User: What chemical problem does a binder face on the DUF995 domain-containing protein from Comamonadaceae?

The target is: MFTRYAISALLCIAAVPAVSEESAPVQSRVFLSKAEIETTLIGKPIISSNLSTGMVSRWQFYSDGRVDFVNQSGPGKASGKWVLNPDGSMCVTMISRTGCRYWFRNEKDGGIANAQTREPNAPTVAEIRFE

The starting minibinder, 85 residues long, is: MKSVSEFSKEELEEIREELEKFFKKNGLSILFEIYSEVPPGSPLARVVRELISAYMQGDDPDEILKDMSDEEVLELLRQILKINR

This is the structural model for those sequences.
Amino acid sequence: MFTRYAISALLCIAAVPAVSEESAPVQSRVFLSKAEIETTLIGKPIISSNLSTGMVSRWQFYSDGRVDFVNQSGPGKASGKWVLNPDGSMCVTMISRTGCRYWFRNEKDGGIANAQTREPNAPTVAEIRFE
Amino acid sequence: MKSVSEFSKEELEEIREELEKFFKKNGLSILFEIYSEVPPGSPLARVVRELISAYMQGDDPDEILKDMSDEEVLELLRQILKINR
Repeated sequence: MFTRYAISALLCIAAVPAVSEESAPVQSRVFLSKAEIETTLIGKPIISSNLSTGMVSRWQFYSDGRVDFVNQSGPGKASGKWVLNPDGSMCVTMISRTGCRYWFRNEKDGGIANAQTREPNAPTVAEIRFE
Repeated sequence: MKSVSEFSKEELEEIREELEKFFKKNGLSILFEIYSEVPPGSPLARVVRELISAYMQGDDPDEILKDMSDEEVLELLRQILKINR
């Protein structure tokens, strides 16, 4: 049974496999400063993987405050603006909403990711790689 | 496809709940697909824009889904089923 999107049992008869989601352990994180974010992220296209949905998207943060988004998991693109705050949060306004992320390196593998807060146990929202 | 009057109150509530689960799992890609197909400026286009923006920001879509009319809920479901065929 092939479908493009998962549909719940209410909308089809197929049994939904039980999904066990193990909570991610608290990871050792080194949060990036405002200056480190500017050096690391601005001007370079990134590929972002959302850990909840697996959605893959391409982001590009421009030095003039613009940001471009391209969905890599399907259709859709958008443009917006970003602001980088002294506390190291980057806030993106796109379409009708503003959301903020804190960026960090995982000490385990050096990978860059983000979360909605600086709490050590905050869920990772997305992990990135550079193109 | 059934009209809004052909659904019980209980069925419409179940549809809202299943849409919430569906969008928490799958939302952004299908929302962009729906947005490309609905008439610009339509009530559904406005709702879909709000949902897209919420998902891009990591916000919970629940308030948007709760505020939709029954007709909008069913039209959203129709578009999902259309795309999945």

Expert: The site combines strands, loops and a short helical stretch, with greasy side chains lying among polar and positively charged ones. A binder must cover nonpolar surface without stranding polar groups away from water. Every structure and outcome here is computed, and none is measured. The starting design has no reliably predicted placement on the target.

User: What does glutamine 57 to leucine do, in the binder's third helix?

Expert: Predicted affinity increases, and this variant becomes the parent. The complex now has a defined arrangement, with Leu57 against the target's Val92, Arg97 and Thr98 and its backbone hydrogen-bonded to Arg101. A nonpolar side chain probably suits the valine and the carbon portions of its neighbours better than an amide does.

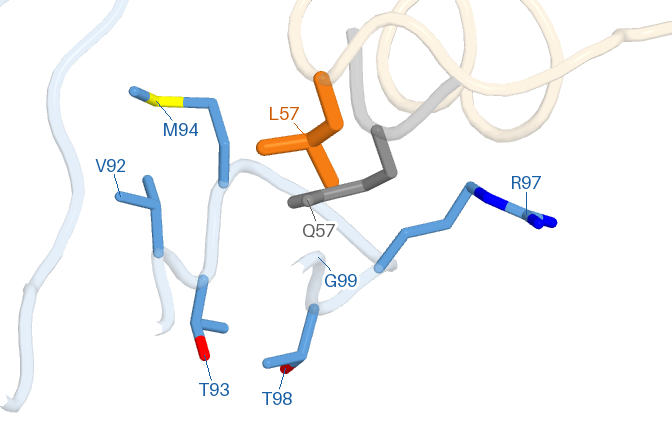
Glutamine 57 to leucine near the target's Val92, Arg97 and Thr98, with the old side chain gray, the new one orange and target residues blue. Dashes in these pictures mark polar contacts in a single prediction; the description keeps to bonds found in a majority of the models.

User: And serine 29 to lysine, in the second helix?

Expert: Computed binding holds about level, so the parent stays. Serine hydrogen-bonds to the target's Asn71 and the backbone of Ser73, whereas lysine only grazes Pro75. Those bonds appear dispensable.

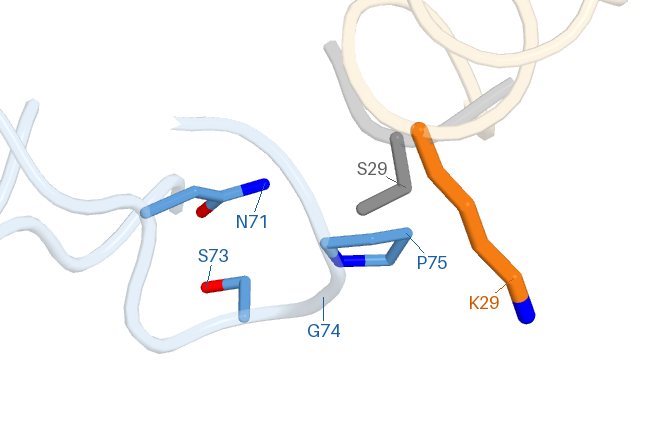
Serine 29 to lysine beside the target's Asn71, Ser73 and Pro75.

User: How does leucine 57 to arginine fare?

Expert: It is a far poorer predicted binder and is dropped. Leucine's fit against the target's Val92, Arg97 and Thr98 gives way to an uncertain complex. Arginine would bring positive charge near Arg97 and, like the original glutamine, a polar tip to a spot that seems to prefer hydrocarbon.

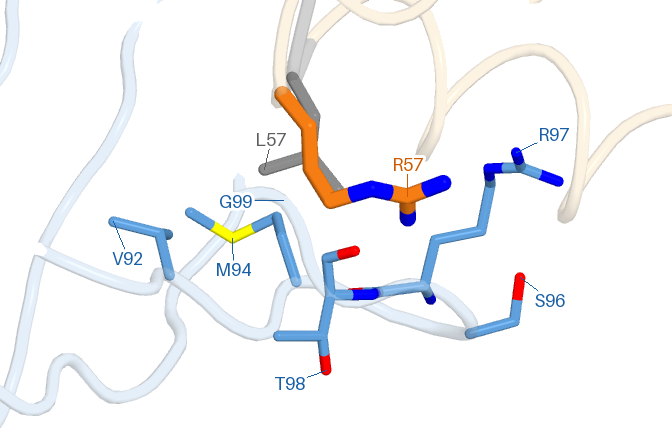
Leucine 57 to arginine, laid onto the parent's pose, near the target's Val92, Arg97 and Thr98.

User: What about glutamate 50 to tryptophan, in the third helix?

Expert: Computed binding goes down sharply, and the parent is unchanged. Glutamate hydrogen-bonds to the target's Ser96 and forms a salt bridge with Arg97; with tryptophan, no dependable placement emerges. The large ring is probably ill suited to this polar spot.

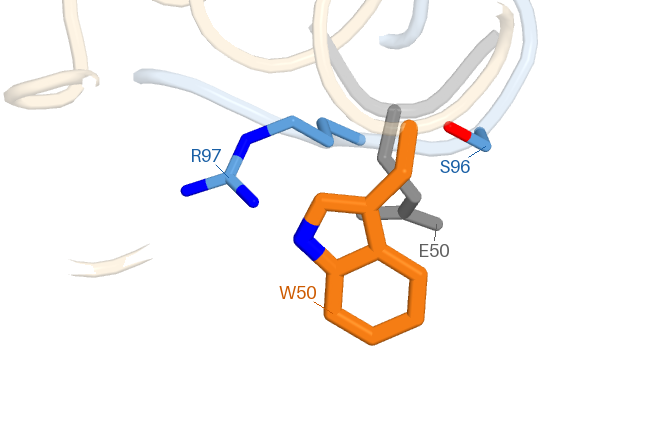
Glutamate 50 to tryptophan, laid onto the parent's pose, by the target's Ser96 and Arg97.

User: And glutamate 50 to aspartate?

Expert: The predicted effect is positive, and the edit is carried forward. Aspartate keeps the bond to the target's Ser96 but gives up the Arg97 salt bridge. Elsewhere, binder Ser53 gains contact with Ile95 and binder Ile64 with Arg97, while binder Ser29 trades its Asn71 bond for contact with Pro75. The shorter side chain may let the helix settle more snugly.

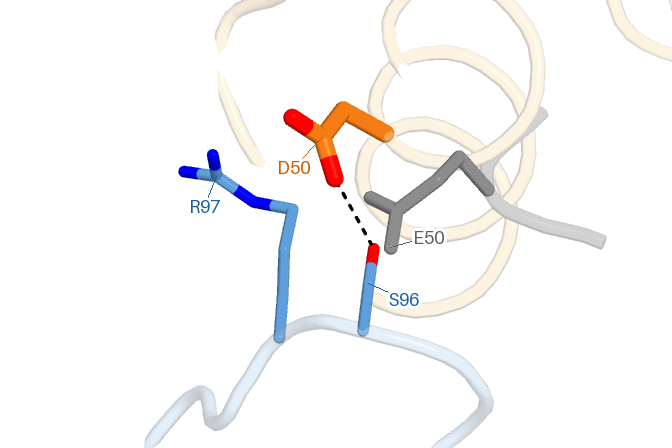
Glutamate 50 to aspartate next to the target's Ser96 and Arg97.

User: What happens with phenylalanine 32 to tyrosine, in the second helix?

Expert: This variant is superior by the score and becomes the parent. Either ring lies against the target's Gly76, where the lack of a side chain allows close approach, and binder Met56 now reaches that glycine too. The added hydroxyl shows no hydrogen bond, so the contacts explain the gain only partly.

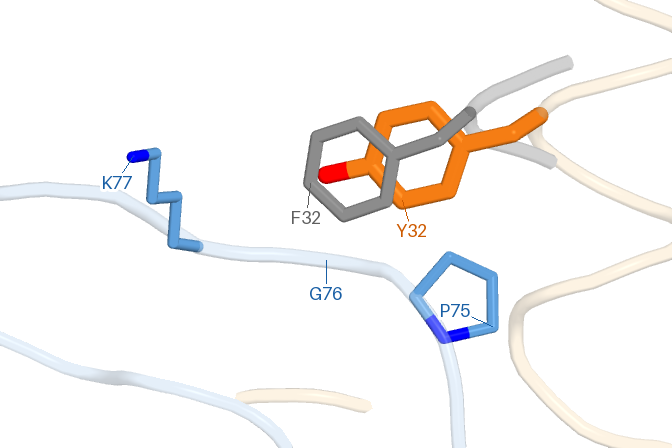
Phenylalanine 32 to tyrosine by the target's Pro75, Gly76 and Lys77.

User: What comes of methionine 56 to arginine, in the third helix?

Expert: Predicted affinity decreases steeply, so methionine stays. It nestles among the target's Phe69, Gly76, Ala78, Met94 and Ile95, while the arginine variant cannot be placed with confidence. Burying a charge in that hydrophobic pocket would likely be costly.

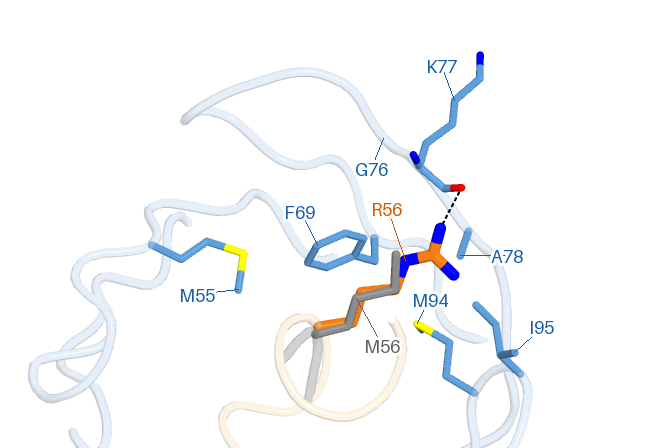
Methionine 56 to arginine amid the target's Phe69, Ala78, Met94 and Ile95.

User: And tyrosine 55 to leucine, next door?

Expert: Computed binding goes up, making this the new parent. Tyrosine rests on the target's Thr53 and Met55, whereas leucine only brushes Met55. However, binder Lys24 now touches Thr53 and hydrogen-bonds to Ser52, and binder Ser29 bonds to Tyr5. Removing the ring may make room for these other contacts.

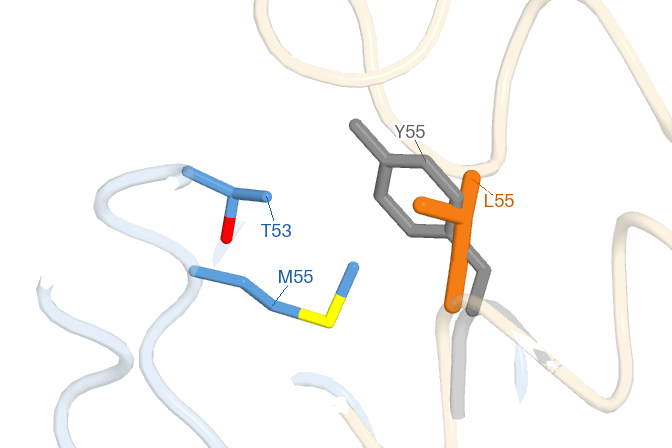
Tyrosine 55 to leucine near the target's Thr53 and Met55.

User: What does methionine 56 to lysine do?

Expert: The predicted effect is strongly negative, and the edit is discarded. Methionine's seat among the target's Phe69, Met94 and their neighbours is lost, along with any reliable arrangement. Lysine is similarly slender and flexible, which points to its charge as the problem, as with arginine.

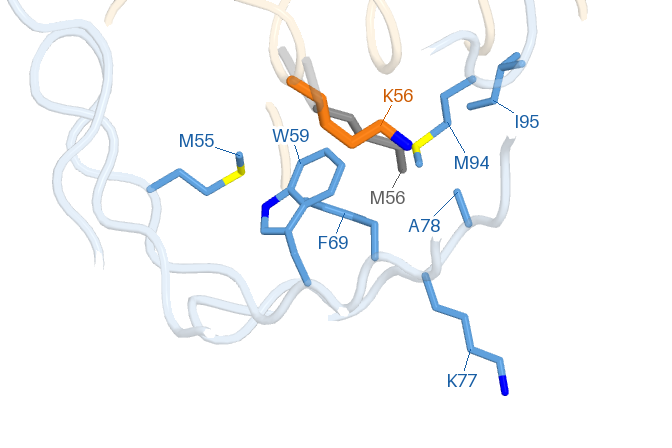
Methionine 56 to lysine amid the target's Phe69, Ala78, Met94 and Ile95.

User: How about isoleucine 30 to valine, in the second helix?

Expert: Predicted affinity is essentially unchanged, and isoleucine remains. Both side chains touch the target's Tyr5, so the extra carbon seems unnecessary. Binder Ile83 gains a backbone hydrogen bond to Arg4, while binder Ser29 loses its bond to Tyr5.

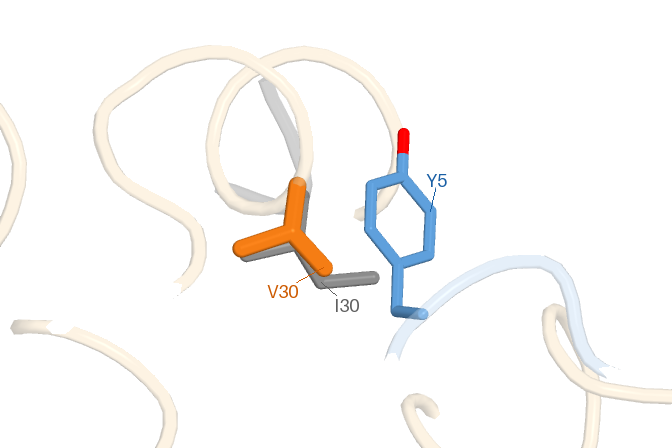
Isoleucine 30 to valine beside the target's Tyr5.

User: And phenylalanine 22 to leucine, in the first helix?

Expert: The predicted effect is neutral, and the parent stands. Phenylalanine lies against the target's Tyr5, Ala6, Ile7 and Leu10, yet leucine makes no lasting contact. Binder Lys24 also loses its bond to Ser52, and binder Asn26 and Ser29 lose interactions with Tyr5. These contacts apparently contribute less than their extent suggests.

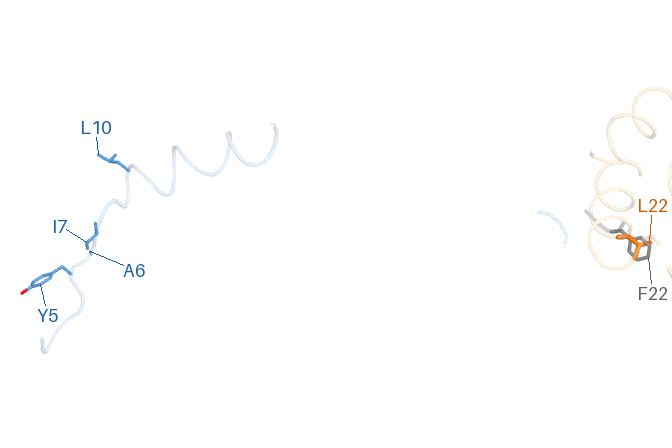
Phenylalanine 22 to leucine near the target's Tyr5, Ala6, Ile7 and Leu10.

User: What about methionine 56 to isoleucine?

Expert: The variant is inferior by the score and is set aside, though it retains a defined placement. Isoleucine keeps the target's Phe69 and Met94 and adds Trp59, but loses Gly76, Ala78 and Ile95. Binder Tyr32 gains a bond to the backbone of Lys77, while the same Ser52 and Tyr5 interactions vanish as in the previous variant. The pocket seems to prefer a long, unbranched shape as well as nonpolar chemistry.

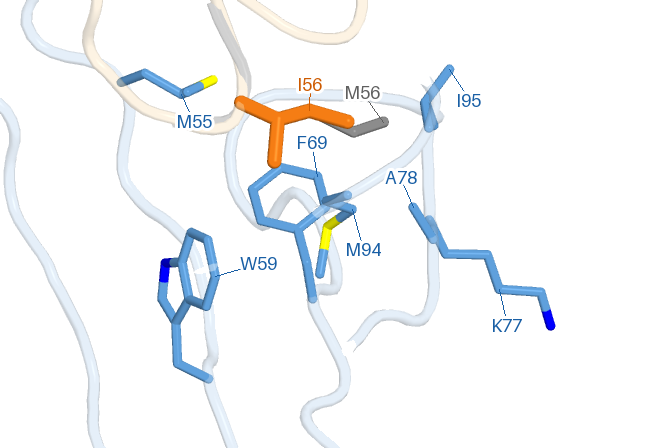
Methionine 56 to isoleucine among the target's Trp59, Phe69, Met94 and Ile95.

User: What follows from glutamate 14 to leucine, in the first helix?

Expert: Computed binding hardly moves, so the edit is not kept. A hydrogen bond to the backbone of the target's Val16 is replaced by a glancing contact with Ile13. Neither appears to matter much.

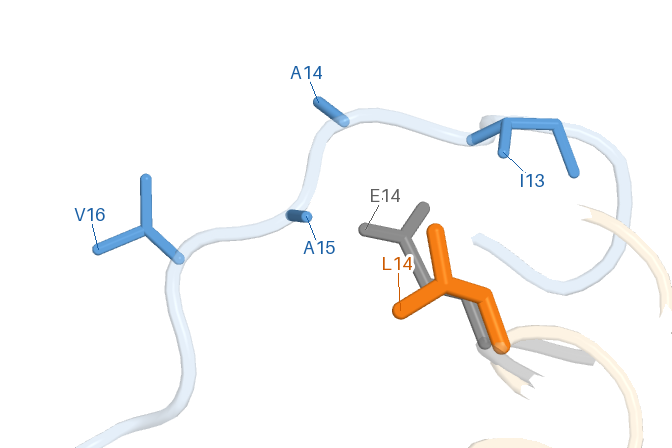
Glutamate 14 to leucine by the target's Ile13 and Val16.

User: And leucine 28 to aspartate, in the second helix?

Expert: Predicted affinity decreases, and leucine is retained. It sits against the target's Met55, Phe69 and Asn71, whereas aspartate only skims Met55, Asn71 and Pro75. Binder Lys24 loses its Ser52 bond, and binder Ser29 and Glu33 lose interactions with Tyr5. A short, charged group probably covers the methionine and phenylalanine poorly.

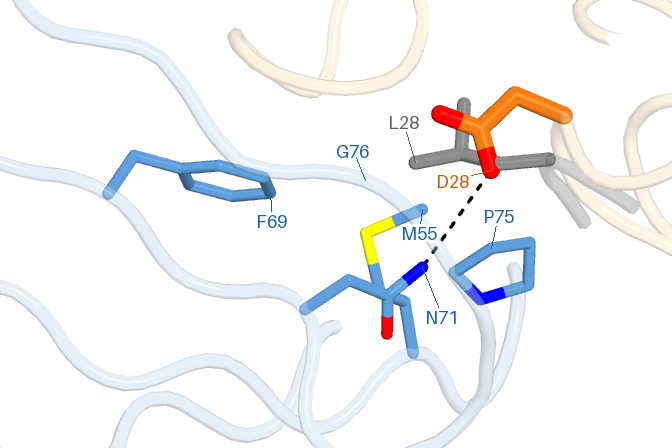
Leucine 28 to aspartate near the target's Met55, Phe69 and Asn71.

User: How does serine 29 to threonine compare?

Expert: It is about even by the score, leaving the parent in place. Threonine keeps serine's contact with the target's Pro75 but neither touches nor bonds to Tyr5. As the lysine variant suggests, this position seems tolerant.

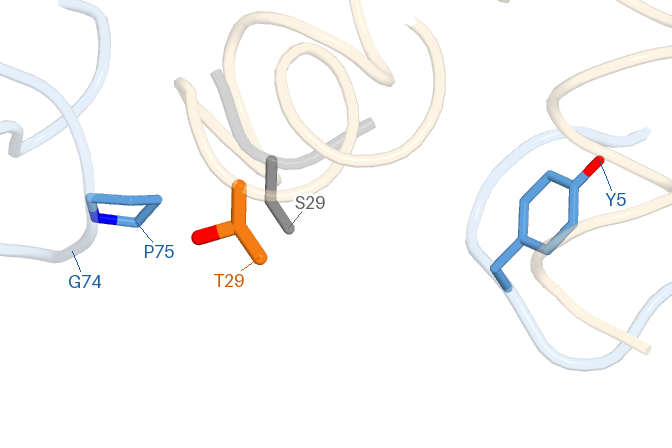
Serine 29 to threonine by the target's Tyr5 and Pro75.

User: What does isoleucine 52 to valine do, in the third helix?

Expert: It gives a poorer predicted binder and is not adopted. Both residues make only marginal contact with the target's Ile95, so direct contacts do not explain the drop. Binder Tyr32 and Met56 gain interactions with Lys77, while binder Phe22 loses Ala6 and binder Lys24 loses Ser52 and Thr53. Isoleucine may help support the binder's own helices.

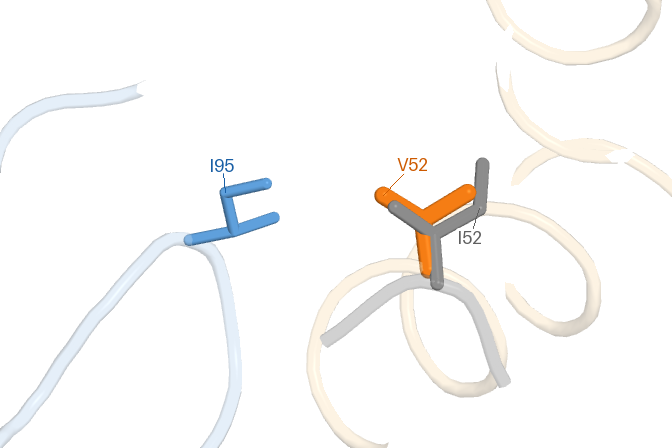
Isoleucine 52 to valine near the target's Ile95.

User: And aspartate 50 to asparagine?

Expert: Predicted affinity stays much the same, and aspartate is kept. Both hydrogen-bond to the target's Ser96. Together with glutamate and tryptophan, this suggests that a short polar side chain matters more here than negative charge.

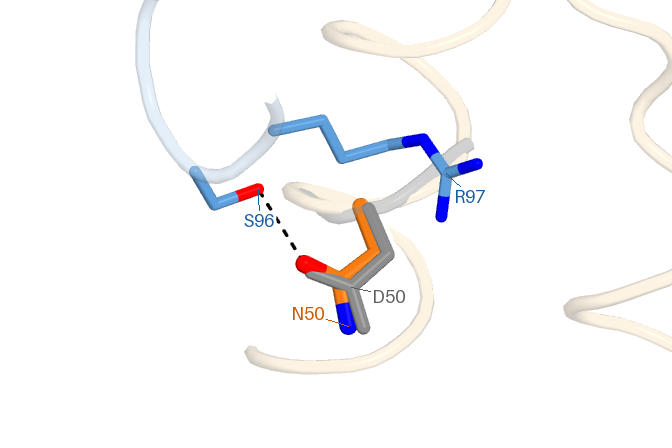
Aspartate 50 to asparagine beside the target's Ser96 and Arg97.

User: Which design is best overall?

Expert: It combines glutamine 57 to leucine, glutamate 50 to aspartate, phenylalanine 32 to tyrosine and tyrosine 55 to leucine. It is a far better predicted binder than the start, with a confidently modelled interface.

Its sequence is: MKSVSEFSKEELEEIREELEKFFKKNGLSILYEIYSEVPPGSPLARVVRDLISALMLGDDPDEILKDMSDEEVLELLRQILKINR

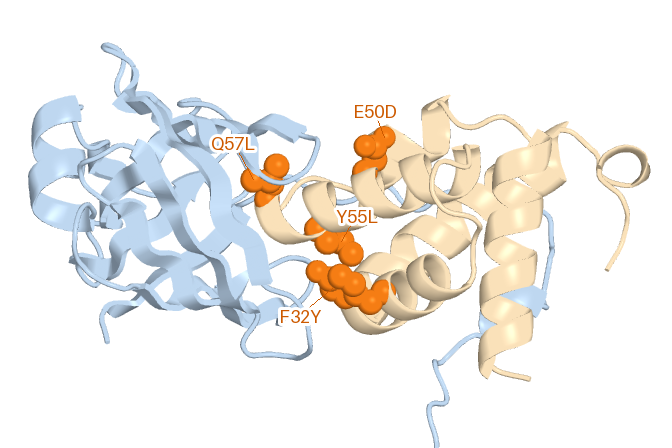
The whole final complex, with the target pale blue, the binder pale orange and side chains that differ from the start as orange spheres.

User: So what does this target want from a binder?

Expert: The predictions favor a hydrophobic centre on the target's strands and adjoining loops. On the binder, that means a flexible methionine at 56 in the Phe69 and Met94 pocket, leucine at 57 against Val92 and Arg97, and leucine at 28 over Met55 and Phe69. Around these, they favor a short polar residue at 50 for the target's Ser96, tyrosine at 32 against Gly76, leucine over tyrosine at 55, and isoleucine over valine at 52.

Binder Asp59 forms modelled salt bridges with the target's Arg97 and Arg101, though no variant tests it. Binder positions 14, 22, 29 and 30 tolerate the edits tried. The predictions argue against positive charge at 56 or 57, aspartate at 28, branching at 56 and a bulky ring at 50.